Shaping a minibinder against a cyclic nucleotide-binding domain

A tryptophan, with its broad double ring, marks this site on a cyclic nucleotide-binding domain-containing protein from Desulfosarcina. Nearby, a helical stretch of the target mixes oily side chains with polar and charged ones. Every structure and binding outcome below comes from computation, and none has been measured.

Target sequence: MKEKAEGWEIHITEMDLFTGLDLNVMGEIADNACEEASYPGGTLIFNEGDTATALFILVHGTVELKIGGEKTVYRLNGQSDIFGWSSLVENGTYTATAVAASDIQAIKIDARKMNRVFNGHPAFGLTVYRRLSAVFNKRLSSIYHRFLSV

Starting binder, 63 residues: MTPVEKLREAAELVRQRTEAGYKRANALLFEVKEAGSDDDNPEYVFLMVEVQAGLLRYMMAQL

A model of the two together, with the target as the first chain:
Amino acid sequence: MKEKAEGWEIHITEMDLFTGLDLNVMGEIADNACEEASYPGGTLIFNEGDTATALFILVHGTVELKIGGEKTVYRLNGQSDIFGWSSLVENGTYTATAVAASDIQAIKIDARKMNRVFNGHPAFGLTVYRRLSAVFNKRLSSIYHRFLSV
Amino acid sequence: MTPVEKLREAAELVRQRTEAGYKRANALLFEVKEAGSDDDNPEYVFLMVEVQAGLLRYMMAQL
């Protein structure tokens, strides 16, 4: 079954990263760069040190990011939360292990394929990257705040 | 430096793939934004995301 079918396109258009954008380009991204990913609780989504090829957008559930195989350093449970950002760095590797802390549903995005679509749609790509920048800025601020609160 | 020069230096720093390079690149990009330089410039936006992703890698690894 390769049609997980019609429902997952609705999920991608509801994610903050893509909401309100051109539906034809959205279809191209969905077809060429994205897949729906469901993981039962306890599943290892990716491991620290793995080659980072995918960015993930959380649709539902809880993901824990762990360092050293055991230390949970971050927990994500919001719709549109993003993890796997090392995929956006050239020759990047994941620096944490991502574990499904509950049953989860996510959109898995191949970063190279997404950027290939953006090469054909530069205004669309610019908007998505601005949204990525805002998300990462908020994440960096949150992490920095945790250092200061110690 | 001009905003264009700052963008070029930030891109060079990113290619070092070091924590110090990412931190310096981030500081330069912040200066570009404060100068009112156009953040709808694709070069600025794509570079800012790569810098932020690089910093997240180092910050998460140190928690």

The binder meets the site mainly through its third helix. All changes are to the binder, and each mutant is built from and compared with the best design so far.

What happens on changing phenylalanine 30 to histidine, phenylalanine 46 to leucine and leucine 56 to tyrosine? The mutant is predicted to bind much more weakly and is dropped. Phe46 rested on the target's Tyr129, and Leu56 on its Trp85, Phe136, Arg139 and Leu140, while Phe30, in the second helix, had no lasting contact. The mutant cannot be placed reliably, so the cause is unclear.

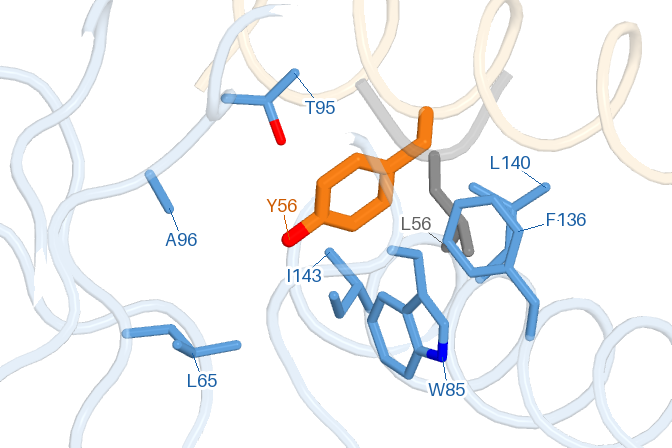
Leucine 56 to tyrosine near the target's Trp85, Phe136 and Leu140, with the old side chain gray, the new one orange and target residues blue. The close-ups each come from a single predicted structure, whose polar contacts are dashed; the discussion ignores those that don't recur across predictions.

How does the binder fare with valine 45 to isoleucine, leucine 56 to phenylalanine and leucine 63 to isoleucine? Much weaker binding is predicted. Val45 lay against the target's Leu126, Tyr129 and Arg130, and Leu63, at the binder's tip, against its Val73 and Phe147. All the replacements remain hydrophobic, which suggests that shape matters too, though no dependable pose shows where.

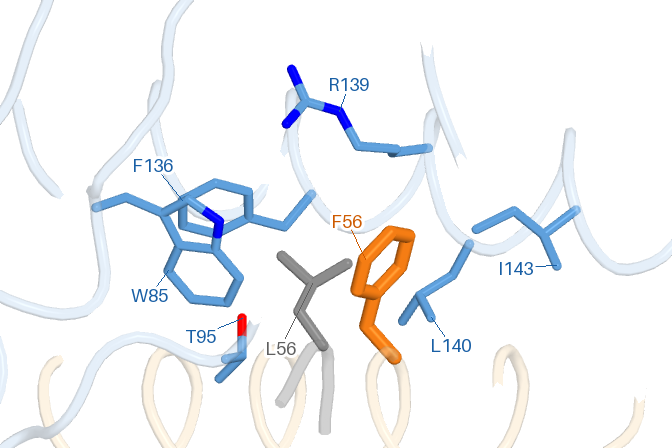
Leucine 56 to phenylalanine among the target's Trp85, Phe136, Arg139 and Leu140.

What about valine 45 to threonine, alanine 61 to methionine and leucine 63 to glutamine? This mutant is predicted to bind far more weakly, and its position is uncertain. Polar groups at 45 and 63 may be costly to bury where oily side chains met the target. Methionine also adds bulk where Ala61 only grazed the target's Ile67 and Thr95.

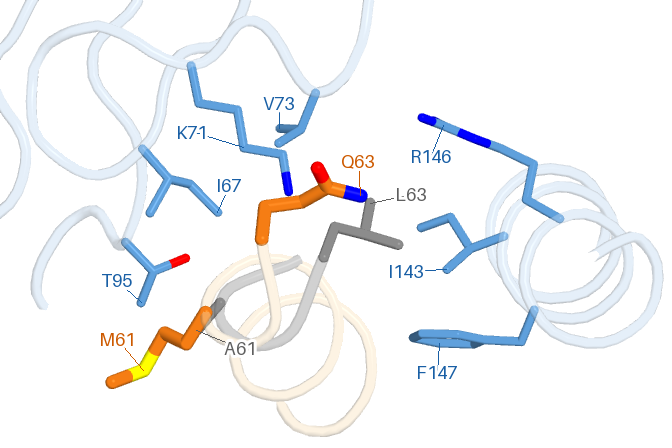
Leucine 63 to glutamine and alanine 61 to methionine, laid onto the earlier pose near the target's Ile67, Val73 and Phe147.

What follows from valine 49 to threonine, glutamate 50 to arginine and leucine 56 to methionine? The prediction is weaker binding, with no settled pose. Arginine would remove the like-charge pairing of Glu50 with the target's Glu90. However, Val49 nestled among the target's Tyr129, Leu132, Ser133 and Phe136, where threonine's hydroxyl may cost more than that relief is worth.

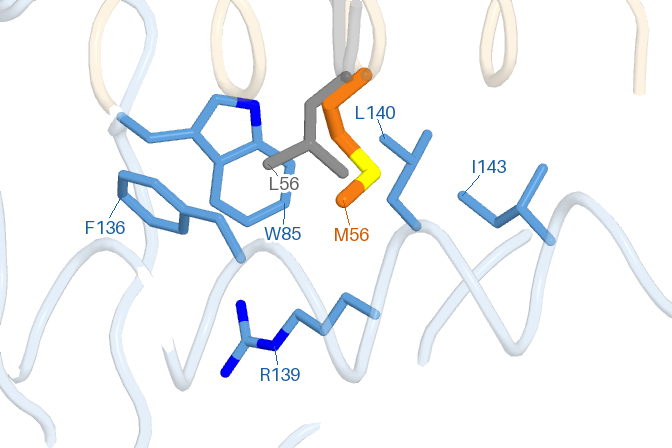
Leucine 56 to methionine beside the target's Trp85, Phe136 and Leu140.

Where do aspartate 40 to proline, valine 45 to arginine and glutamine 62 to leucine lead? The mutant is predicted to bind more weakly, so the starting design stays. Asp40 only brushed the target's Leu126 and Arg130, and Gln62 its Phe147. Arginine at 45 would bring a positive charge close to that same Arg130, and proline restricts the loop, but without a trustworthy pose these are guesses.

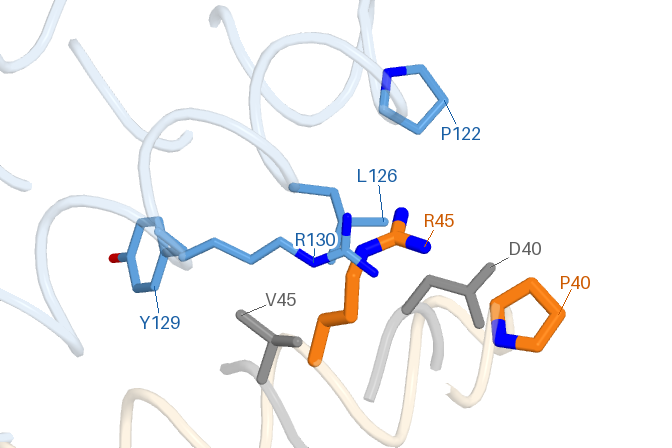
Valine 45 to arginine and aspartate 40 to proline, laid onto the earlier pose by the target's Leu126, Tyr129 and Arg130.

What is the effect of phenylalanine 46 to leucine, glutamine 52 to arginine and leucine 56 to tyrosine? This mutant is predicted to bind more tightly and becomes the best design so far, with all three changes carried forward. Arg52 keeps glutamine's hydrogen bonds to the target's Ser133 and adds one to Asn137, while lying along Phe136 and Leu140. Its long stem and polar tip suit such a mixed surface.

The binder's Tyr56 trades the target's Trp85 and Phe136 for Tyr74 and Ile143, and its Leu46 moves from Tyr129 to Leu88. The binder's Arg57 also gains a salt bridge to the target's Glu48. The first mutant shared the changes at 46 and 56, so the contrast points to Arg52 helping, His30 harming, or both.

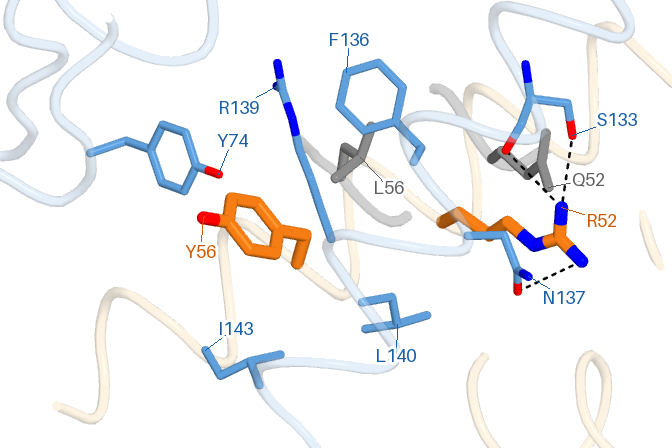
Glutamine 52 to arginine and leucine 56 to tyrosine, with the target's Tyr74, Ser133, Asn137 and Leu140.

How do alanine 53 to isoleucine and methionine 60 to tryptophan compare? Predicted binding is much weaker, and no convincing complex emerges. Ala53 fitted against the target's Trp85 and Phe136, and Met60 against its Val73 and Ile143. Both replacements are bulkier, so crowding at either place could hold the helix away from the target.

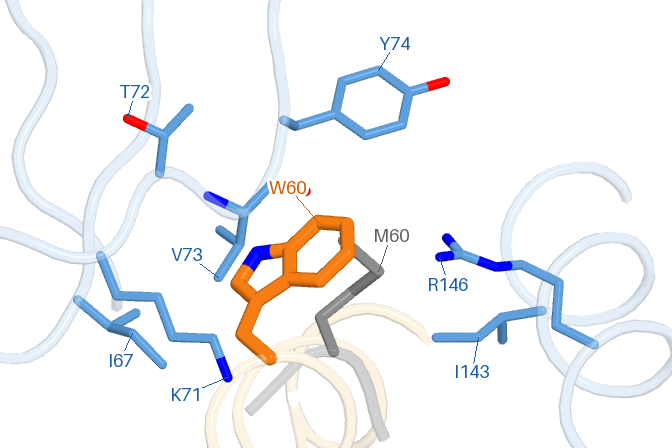
Methionine 60 to tryptophan, laid onto the earlier pose near the target's Val73, Tyr74 and Ile143.

What comes of lysine 33 to leucine and tyrosine 56 to valine? The mutant is predicted to bind about as tightly, and is not kept. Position 33 loses its faint contact with the target's Asn137. Val56 no longer reaches the target's Ile143 but still meets Tyr74, Arg139 and Leu140, and the binder's Met60 now touches Tyr74 too. An aromatic ring seems dispensable at 56.

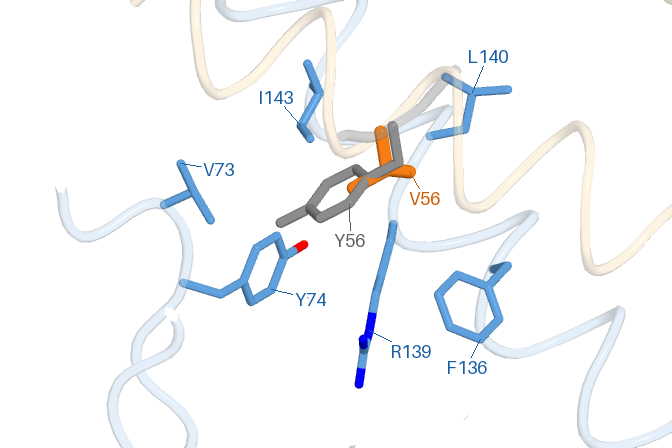
Tyrosine 56 to valine among the target's Tyr74, Arg139, Leu140 and Ile143.

And tyrosine 56 to aspartate with glutamine 62 to asparagine? The pair is predicted to bind much more weakly, leaving the pose in doubt. Aspartate could in principle pair with the target's Arg139, but it would put a charge near Leu140 and Ile143, which probably prefer an oily neighbor. Shortening Gln62 may also cost its contact with the target's Phe147.

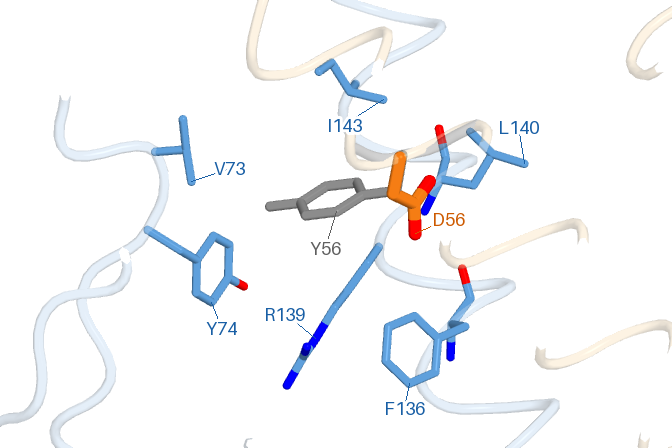
Tyrosine 56 to aspartate, laid onto the earlier pose by the target's Tyr74, Arg139 and Leu140.

What do glutamate 50 to aspartate, alanine 61 to arginine and leucine 63 to alanine do together? Far weaker binding is predicted, with no firm placement. Leu63 covered the target's Ile143, Arg146 and Phe147, a span alanine is probably too short for. Ala61 made a backbone hydrogen bond to the target's Lys71, whose charge might repel an arginine, and Glu50 leaned on the target's Val89.

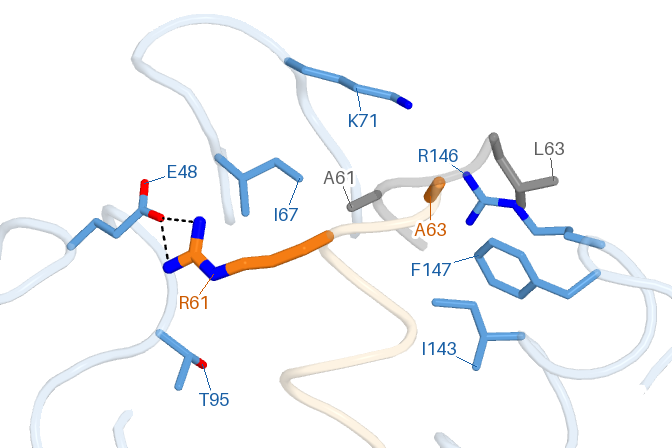
Leucine 63 to alanine and alanine 61 to arginine, with the target's Lys71, Ile143, Arg146 and Phe147.

What results from lysine 33 to glycine and valine 45 to leucine? This mutant is predicted to bind much more tightly, and both changes join the best design so far. Gly33 has no persistent target contact, while Leu45 keeps the target's Tyr129 and Arg130 but leaves Leu126. Elsewhere, the binder's Val49 reaches the target's Trp85 and its Arg17 hydrogen-bonds to the backbone of Thr95, though its Arg57 loses the salt bridge to Glu48.

These contacts do not readily explain so large a gain. Leucine favors helices more than valine does and may seat this one better, but the glycine could contribute too.

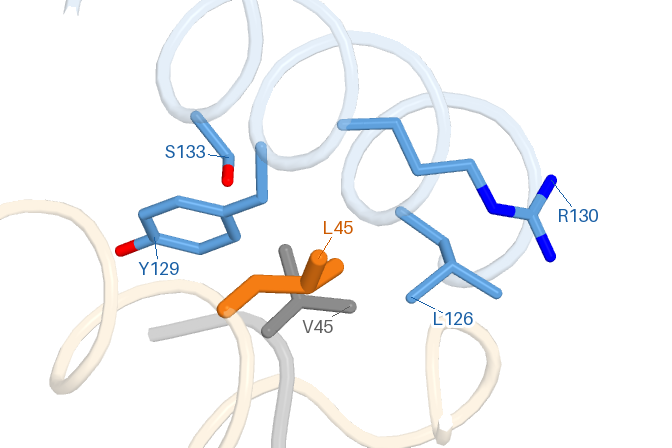
Valine 45 to leucine beside the target's Leu126, Tyr129 and Arg130.

How does the design respond to arginine 17 to asparagine and glutamate 50 to lysine? It is predicted to bind much more weakly, with no reliable pose. Arg17 reached from a loop to form a salt bridge with the target's Glu48, which short, neutral asparagine cannot do. Glu50 lay on the target's Trp85, and lysine reverses its charge. Either change could be responsible.

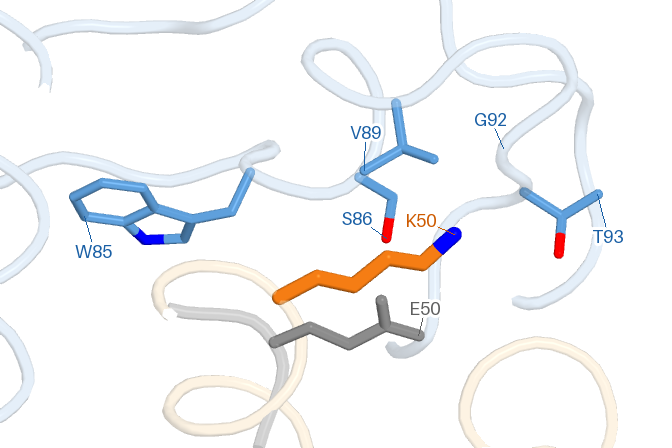
Glutamate 50 to lysine near the target's Trp85, Ser86 and Val89.

What happens with tyrosine 56 to methionine and methionine 59 to isoleucine? Predicted binding is essentially unchanged, and neither is adopted. Met56 retains the target's Tyr74, Arg139 and Ile143. Ile59 retains its Ile143, Tyr144 and Phe147 and adds Arg146, while both positions let go of Leu140. This patch appears to accept several hydrophobic shapes.

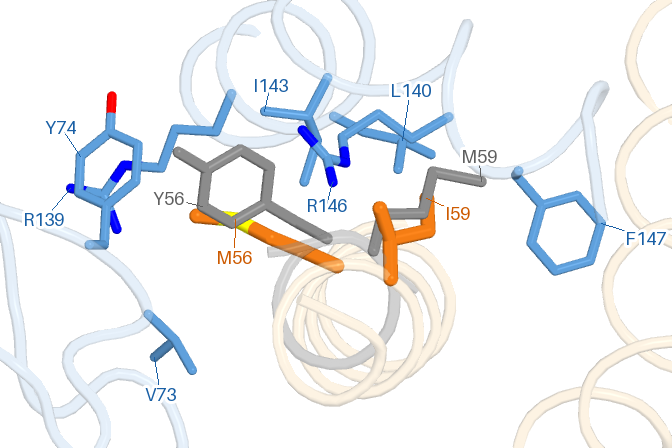
Tyrosine 56 to methionine and methionine 59 to isoleucine, with the target's Tyr74, Leu140, Ile143 and Phe147.

What about leucine 45 to valine, arginine 52 to phenylalanine and alanine 61 to serine? The mutant is predicted to bind far more weakly, and its arrangement is unresolved. Phenylalanine cannot make Arg52's side-chain hydrogen bonds to the target's Ser133 and Asn137, a plausible cost. Yet valine also undoes part of the previous gain's pair of changes, and Ser61 alters a marginal contact, so the blame cannot be assigned.

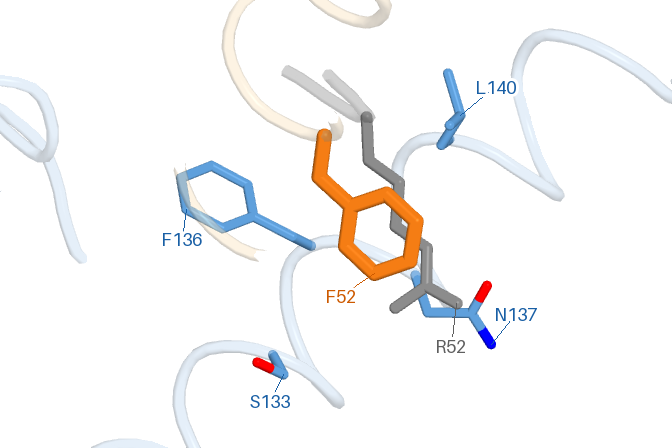
Arginine 52 to phenylalanine among the target's Ser133, Phe136, Asn137 and Leu140.

Where do glutamate 50 to valine, arginine 52 to tryptophan and tyrosine 56 to lysine leave the binder? Much weaker binding is predicted, without a credible pose. Rigid tryptophan is unlikely to reproduce arginine's bonds to the target's Ser133 and Asn137. Lys56 would bring a like charge toward the target's Arg139, and Val50 is a poorer helix former than glutamate.

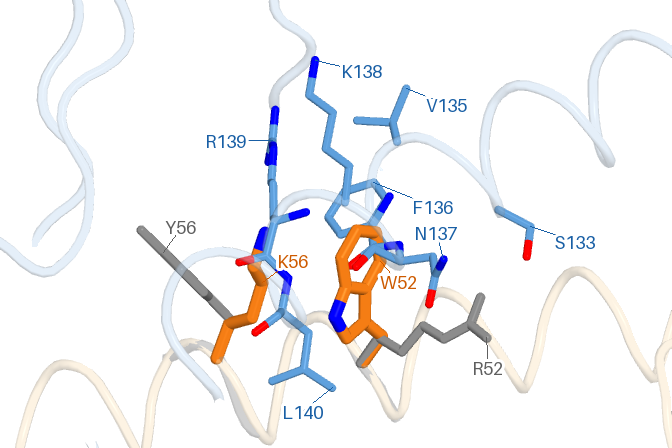
Arginine 52 to tryptophan and tyrosine 56 to lysine, laid onto the earlier pose by the target's Ser133, Asn137 and Arg139.

What follows from arginine 17 to tyrosine, glutamate 50 to alanine and leucine 63 to phenylalanine? The mutant is predicted to bind about equally well and is set aside. Tyr17 gives up the salt bridge to the target's Glu48, but the binder's Arg57 takes it over, perhaps compensating. Ala50 still meets the target's Trp85, and Phe63 keeps only its Phe147. Neither Arg17 nor Glu50 seems essential, and the design also withstands losing Arg52's bond to the target's Asn137.

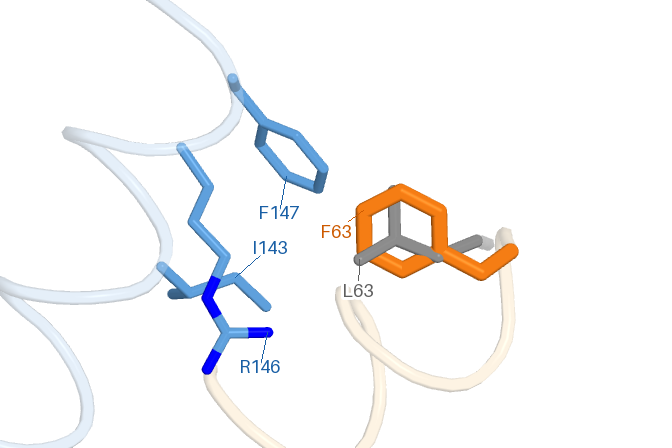
Leucine 63 to phenylalanine beside the target's Ile143, Arg146 and Phe147.

What is the effect of leucine 46 to arginine, arginine 52 to asparagine and tyrosine 56 to methionine? This mutant is predicted to bind much more weakly and cannot be positioned with confidence. Met56 was tolerated earlier, so suspicion falls on the other changes. Arg46 puts a charge where leucine lay against the target's Leu88 and Tyr129, and Asn52 may be too short to span its Ser133 and Asn137.

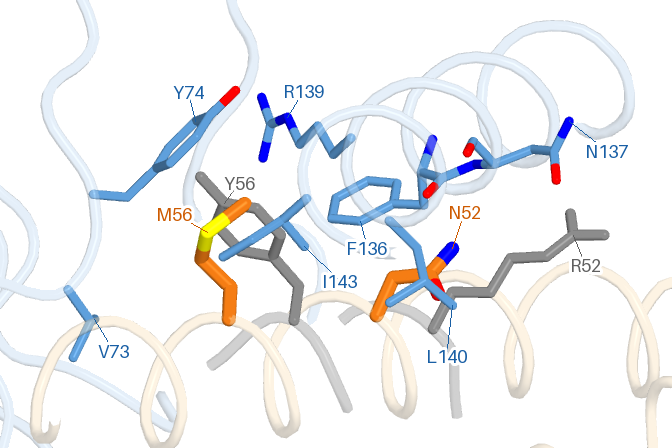
Tyrosine 56 to methionine and arginine 52 to asparagine, laid onto the earlier pose near the target's Tyr74, Asn137 and Leu140.

The best design overall carries lysine 33 to glycine, valine 45 to leucine, phenylalanine 46 to leucine, glutamine 52 to arginine and leucine 56 to tyrosine. It is predicted to bind much more tightly than the start, with a confidently modelled interface.

Final sequence: MTPVEKLREAAELVRQRTEAGYKRANALLFEVGEAGSDDDNPEYLLLMVEVRAGLYRYMMAQL

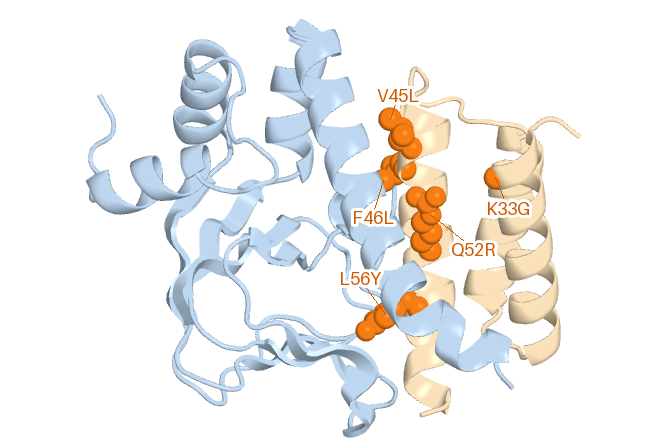
The whole final complex, with the target pale blue, the binder pale orange and side chains that differ from the start as orange spheres.

The predictions favor a binder helix with a largely hydrophobic face, though every mutant combined changes, so advice on single positions is inference. Leucines at binder positions 45 and 46 cover the target's Leu88, Tyr129 and Arg130, and compact Val49 and Ala53 fit against its Trp85 and Phe136. Position 56 accepts tyrosine, valine or methionine. Hydrophobic side chains at 59, 60 and 63 extend the face over the target's Ile143 and Phe147.

Polar contacts complete the interface. Arginine is favored at binder position 52, beside the target's Ser133 and Asn137. An arginine at 17 or 57 can pair with the target's Glu48, and the binder's Asp39 and Asp40 pair with its Arg130. The predictions argue against charge at 45, 46 or 56, added bulk at 53 and 60, small or polar residues at 63, and aromatic or short replacements for Arg52.